# Mutating a minibinder against a Nocardioides ATP-binding protein

The target is an ATP-binding protein from Nocardioides, possibly a single domain of it.

Target sequence: MSNQVGRLHVLIGLPGSGKSTFLRERFQVSHPEVAIFDDYQAHAIADQSDPQWSRNRPSAIETLRGGTPVLVSDISYCRASAIDRLVSLMRQDVPGVEIDLIYFANDPEAAAHNVRLRGRDQCEREIQLIREFSADYRPPASAMPGSAQSLEHR

Starting binder: SALSIYKRILEDVLNGGRGSGISEKGSKEAAIKLLENEAAEYRRNIRLYERFLERLDDDEDSEELRREYEADLEAAQRMYDAAKELLRELRRQ

Structure prediction before any mutation:
């Protein structure tokens, strides 16, 4: 009989970092019960880009309160201010919640390579977003490398 | 404002479909499906916020959270009503 709230995981990285592969092949394997909210701040109205206005917010709160782990992801979390706001609101909504931040490295060249490798009609748009968000993205040194080939494999 | 947001999104769906070779009928069906999904999700949000408000303790530490959930409920209601209004308009055509 558990009265503990679920744990919140925040997956953070540029488009093309390998977030979807990590989630499918590693995270969900070890967390098969996790509820996933990708594009957590989707439907951001111009004046409601704050995480508390996210369409997914009340579902995430209810899931965490019920003891089920949650993973959220959104490109905006490459900005520290967006993470800080998410954390503050979740602690208010779910007292006692433990929050894990899972970072990919800031490697815009590797991310852009992966996006080009998939070669879709939105390729240049995604590369522009990578450049825009990479400029201020400051993950810790322990961040995971992207899926692109690293210099250490030469 | 809720209505204007959906009208802008719908304009992209309806016009973008024409440019891609999708029929007007196919684009209209896509727009209807989008609005149905939006309405269903905001109806769920409305019920969840109502439940959150019902469960809040009547103490001073809960007052700010109550105000926030009341505002969130009202916003969800506006989005739901806008989606339903536009659904009625699309289905009449």

All structures here are computed, and every verdict on binding comes from them rather than from measurement.

## Round 1

Y49->F + E68->H + Y69->K: a far worse binder, by prediction. Originally, binder Y49 rests on target P58, and binder Y69 hydrogen-bonds to target R65 and D93. Lysine may be unwelcome beside that arginine, but the variant cannot be placed reliably, so its contacts are unknown. The starting design remains the running best.

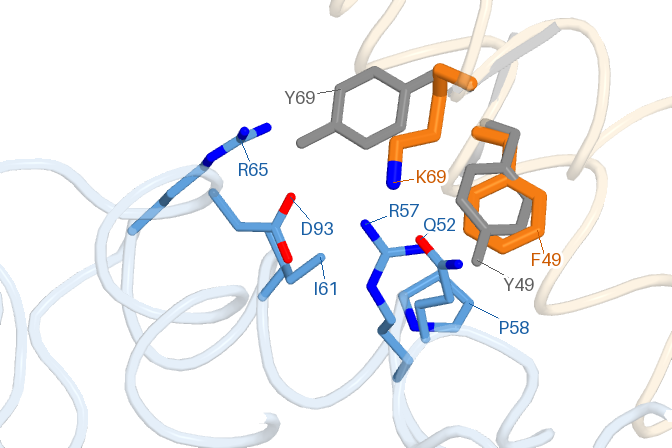
Y69->K and Y49->F overlaid on the earlier pose, with old side chains grey, new ones orange, and target residues including P58, R65 and D93 blue. These views use one predicted model apiece and draw its polar contacts as dashes; the text goes by what most predictions agree on, which may be fewer bonds.

## Round 2

D12->F + G16->E + A40->K is likely a wash for predicted binding. None of these binder positions holds a lasting contact with the target before or after, which may explain why such different chemistry is tolerated. The mutations are not kept.

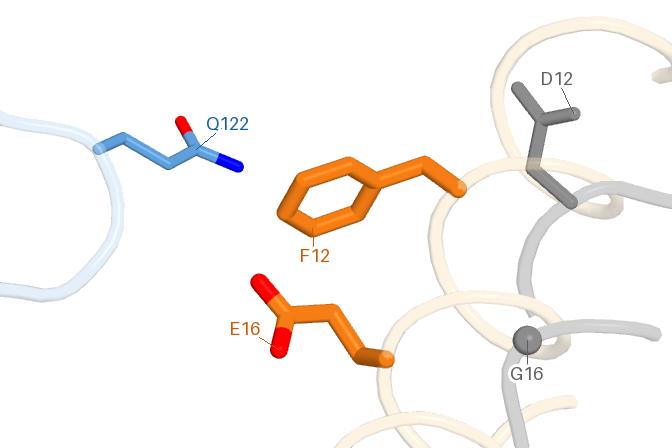
D12->F and G16->E, with target Q122.

## Round 3

The sequence containing R44->Q + E64->I + Y69->L is predicted to bind far more loosely, and is dropped. Binder R44 and E64 only graze the target, so suspicion falls on Y69, whose hydrogen bonds to target R65 and D93 leucine cannot make. No dependable pose emerges to confirm this.

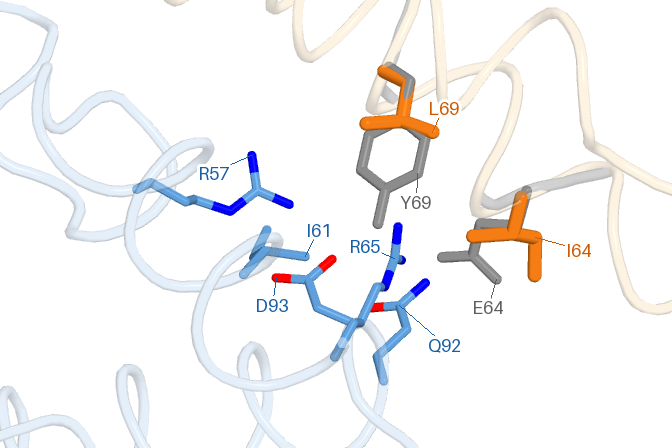
Y69->L and E64->I on the earlier pose, with target R65, Q92 and D93.

## Round 4

With E38->Q + L48->E + E64->Q in place, the modelled binder falls far short of the running best, and its placement is uncertain. Glutamine removes the charge that pairs binder E38 with target R55. Binder L48 lies against target P58, S59 and E62, where a glutamate would plausibly repel the last of these.

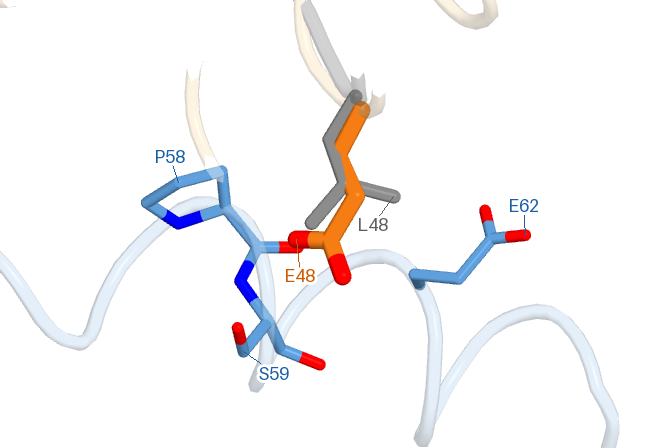
L48->E on the earlier pose, with target P58, S59 and E62.

## Round 5

Under the I5->P + N45->Q + A75->F variant, interaction is predicted to be strongly disfavoured. Binder Q45 keeps the hydrogen bond to the target R55 backbone, and binder F75 meets target A44 as well as W53. However, binder E41 loses its salt bridge, and Y42 its packing, with target R55. Proline also gives up target I45 and may distort the binder's first helix.

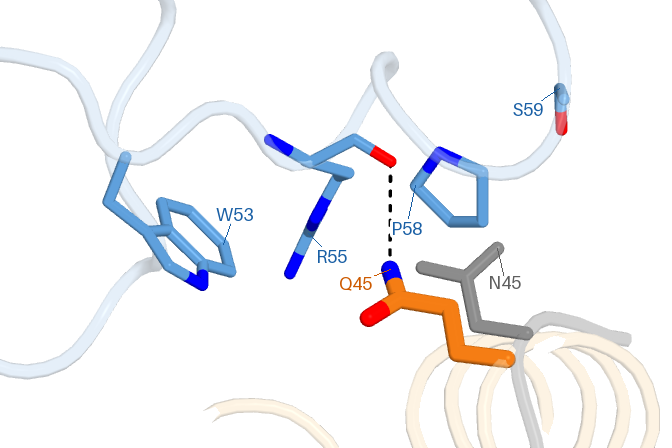
N45->Q, with target W53, R55 and P58.

## Round 6

R44->N + F52->Y + R55->N: a much worse predicted binder, with no trustworthy pose. In the running best, binder F52 sits against target P58, I61 and E62, a partly nonpolar patch that may not accommodate an added hydroxyl. Asparagine also cannot replace binder R55's salt bridge to target E62, though this round cannot show whether that matters.

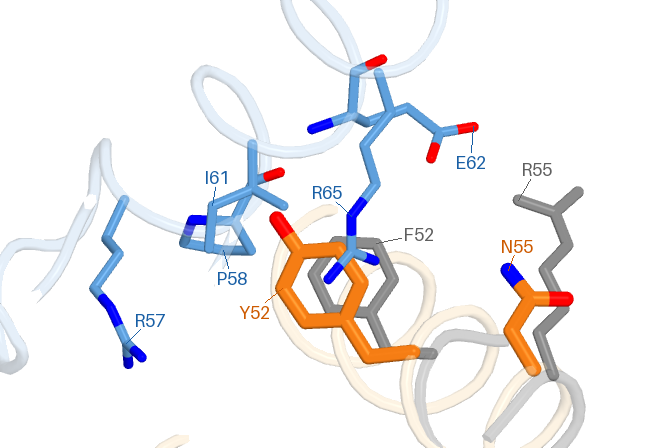
F52->Y and R55->N on the earlier pose, with target P58, I61 and E62.

## Round 7

R51->S + F52->Y + L65->R is likely a large setback for predicted binding, and leaves the docking unresolved. Serine cannot supply binder R51's salt bridge to target E62, and arginine replaces a leucine resting on target Q92. F52->Y now features in two heavy losses, although never alone.

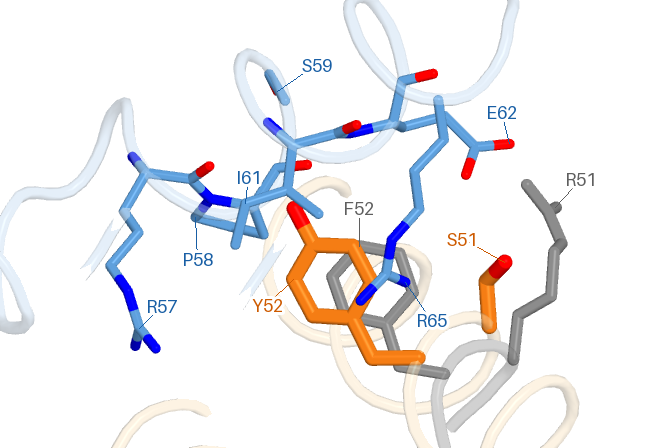
F52->Y and R51->S on the earlier pose, with target P58, I61 and E62.

## Round 8

The sequence containing E41->N + L48->V + E68->L is expected to bind much more loosely. Binder N41 still touches target R55 but has no salt bridge, while the shorter V48 keeps target P58 and loses S59 and E62. Binder L68 only skims the surface. Two new links, binder D12 to target R125 and binder Y49 to target R57, evidently do not compensate.

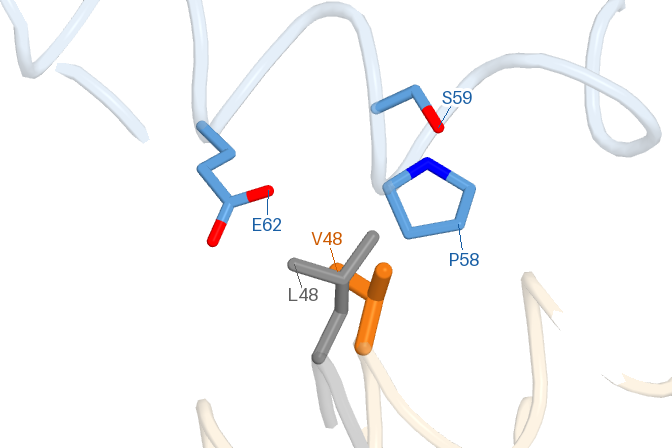
L48->V, with target P58, S59 and E62.

## Round 9

R51->K + E64->L + A71->N: essentially no change in predicted binding. Binder K51 preserves the salt bridge to target E62, suggesting that either positive side chain serves. The other two mutations shed only faint contacts with target Q92 and W53. The starting design is still the running best.

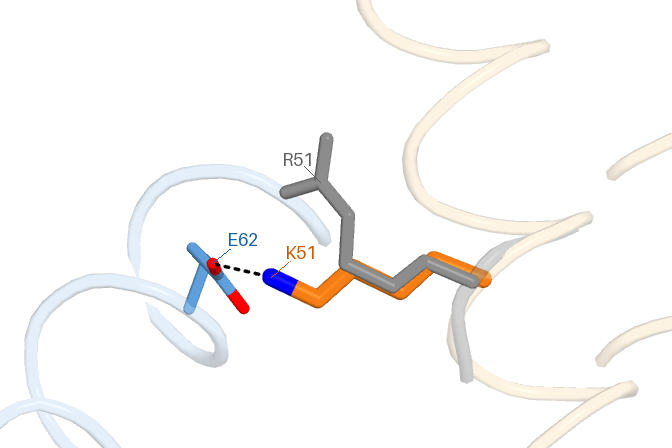
R51->K, with target E62.

## Round 10

E38->D + L48->F + R55->E is likely a major setback, by prediction, and yields no convincing complex. Binder D38 may be too short to reach target R55, and phenylalanine may crowd the leucine's seat on target P58. At binder position 55, a negative charge replaces a positive partner of target E62.

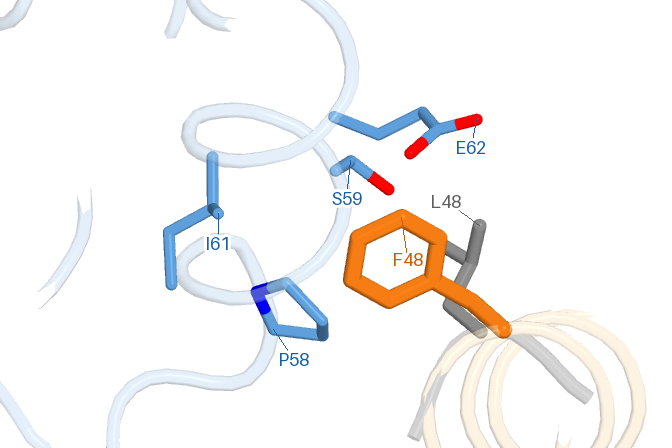
L48->F on the earlier pose, with target P58, S59 and E62.

## Round 11

The sequence containing E41->Q + L65->R + A75->Y is predicted to bind about as tightly as the running best, and is not kept. In a shifted pose, binder Q41 trades a salt bridge with target R55 for a hydrogen bond to its backbone. Binder R65 hydrogen-bonds to the target Q92 backbone, perhaps offsetting repulsion from nearby target R65. Binder Y75 loses alanine's contact with target W53.

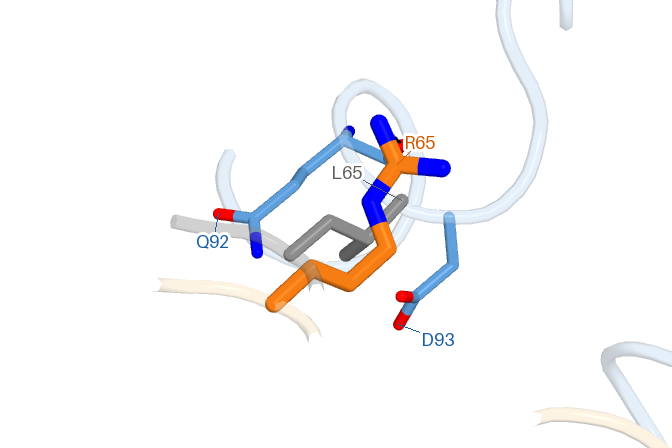
L65->R, with target Q92 and D93.

## Round 12

With L48->M + F52->D + E68->V in place, the binder is predicted to underperform the running best badly. Both binder L48 and F52 normally cover target P58 and E62. Aspartate removes a broad nonpolar ring and could put negative charge beside that glutamate, a plausible cause that stays unconfirmed without a settled pose.

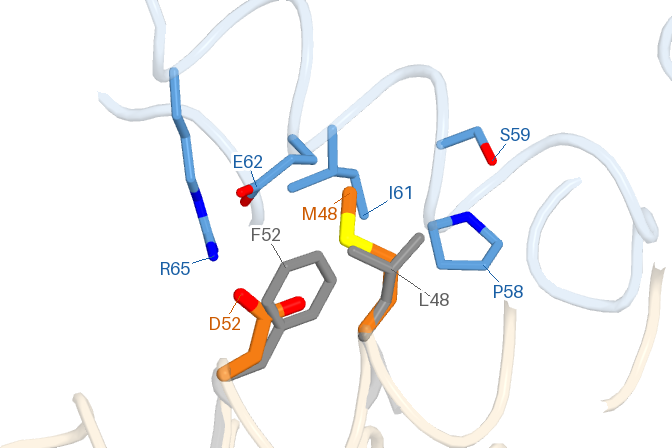
L48->M and F52->D on the earlier pose, with target P58, I61 and E62.

## Round 13

Under the E38->F + R44->K + Y49->L variant, modelled binding is heavily disfavoured. Binder F38 touches target R55 but cannot pair with its charge, and the smaller L49 still meets target P58. The binder moves, and its I5 leaves target I45, so nonpolar contact alone may not hold the original alignment.

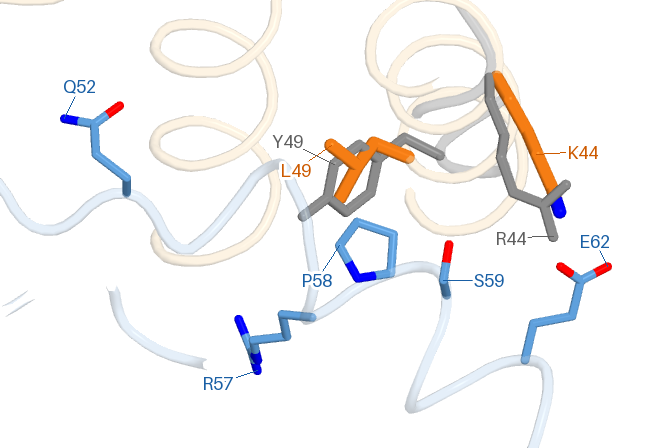
Y49->L and R44->K, with target R57, P58 and S59.

## Round 14

E38->L + R44->E + N45->I: a far weaker binder in the prediction, with no clear docking position. The running best holds target R55 by its side chain through binder E38 and by its backbone through binder N45. Nonpolar side chains can form neither bond, which probably contributes to the loss.

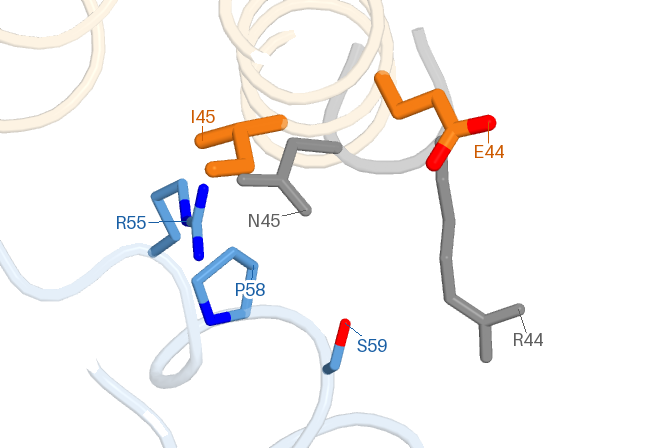
N45->I and R44->E, with target R55, P58 and S59.

## Round 15

E38->D + Y42->R + Y69->A is likely a severe setback for computed binding. Arginine replaces a tyrosine lying against target R55, inviting repulsion just as the acid at binder position 38 is shortened. Alanine cannot hydrogen-bond to target R65 and D93. Either site could be responsible, and the pose is too uncertain to tell.

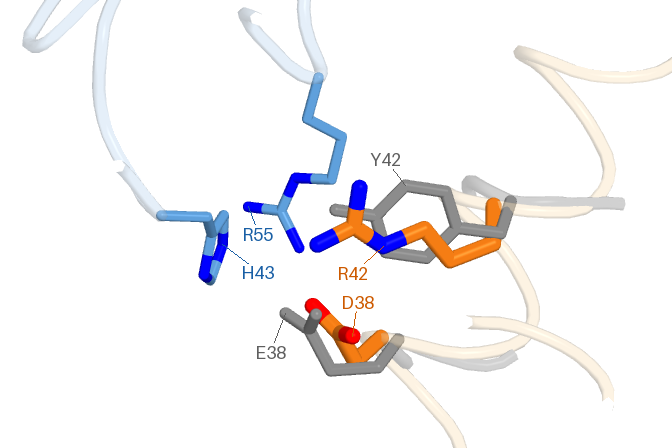
Y42->R and E38->D on the earlier pose, with target H43 and R55.

## Round 16

The sequence containing E41->Q + E68->A + A71->E is predicted to bind more tightly, and becomes the running best. Binder Q41 stays against target R55 without the salt bridge, A68 sheds glancing contacts, and E71 only brushes target W53. Binder Y49 gains a hydrogen bond to target R57. That may help, but it also appears in the round 8 loss, so the contacts do not fully explain the gain.

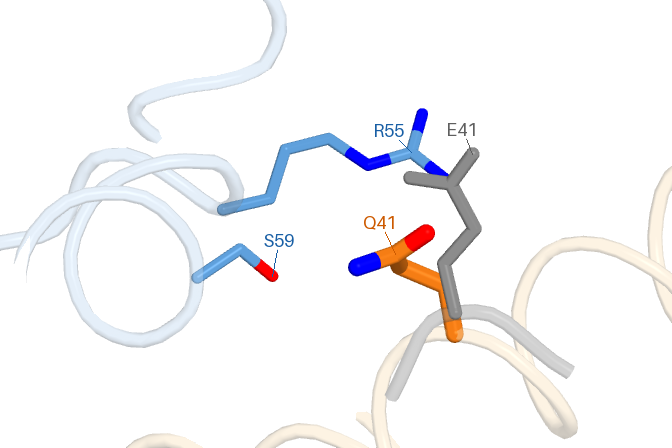
E41->Q, with target R55 and S59.

## Round 17

With I9->V + R55->S + A68->L in place, the modelled binder appears to match the new running best, which stays. Binder V9 makes no lasting contact, and L68 just reaches target L89. Serine loses binder R55's salt bridge to target E62, suggesting that this bridge is dispensable and that the losses in rounds 6 and 10 have other causes.

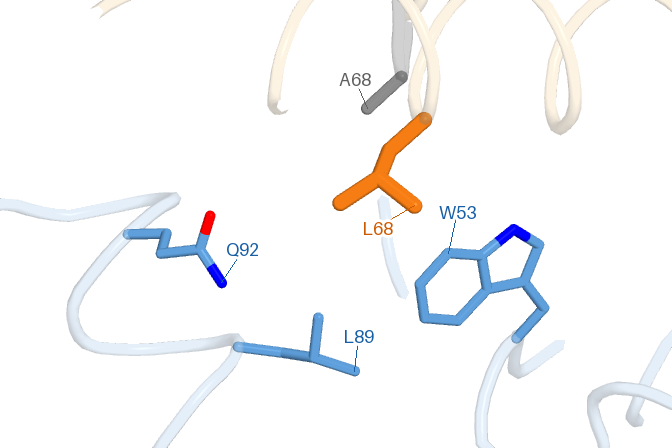
A68->L, with target W53, L89 and Q92.

## Round 18

Under the G16->E + A68->L + A75->G variant, interaction is predicted to be favoured, and all three mutations are kept. Binder L68 now lies against target Q52, where alanine had no stable contact. Binder E16 has no steady partner, G75 eases away from target W53, and binder M79 leaves target I45. The leucine's packing may help, but round 17 includes it without a gain, so any benefit seems to depend on its companions.

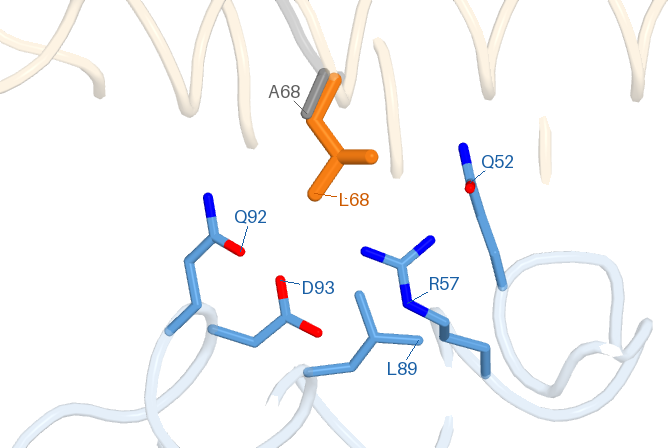
A68->L, with target Q52, R57 and L89.

## The resulting design and what the target wants

The best design overall comes from round 18 and is predicted to bind better than the start, with a confidently modelled interface. Its net mutations are G16->E + E41->Q + E68->L + A71->E + A75->G.

Final binder: SALSIYKRILEDVLNEGRGSGISEKGSKEAAIKLLENEAAQYRRNIRLYERFLERLDDDEDSEELRRLYEEDLEGAQRMYDAAKELLRELRRQ

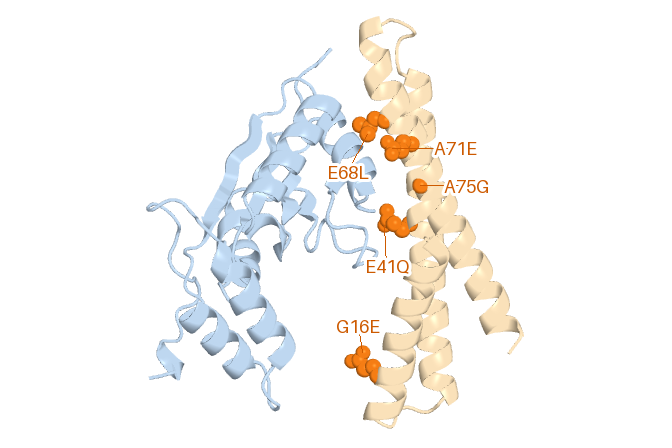
The final complex, with the target pale blue, the binder pale orange, and side chains that differ from the start as orange spheres.

The predictions favour a second binder helix that surrounds the target's loop residue R55, using E38 for charge pairing, Y42 for packing, and the amides Q41 and N45 for hydrogen bonds to its backbone. Further along, binder L48, Y49 and F52 cover target P58 with nonpolar surface, and the tyrosine also hydrogen-bonds to target R57. Arginine or lysine at binder position 51 pairs with target E62.

On the third helix, they favour binder Y69 bonding to target R65 and D93, and binder D72 pairing with target R57. Target Q52 receives packing from binder L68 and hydrogen bonds from binder E71 and D72.

Because every round combines mutations, single-position lessons remain inferences. The predictions argue against replacing binder E38, N45, Y49 or Y69, resizing or adding polarity at 48 and 52, or placing positive charge at 42. Binder positions 55 and 65 look more forgiving, and position 41 needs no charge.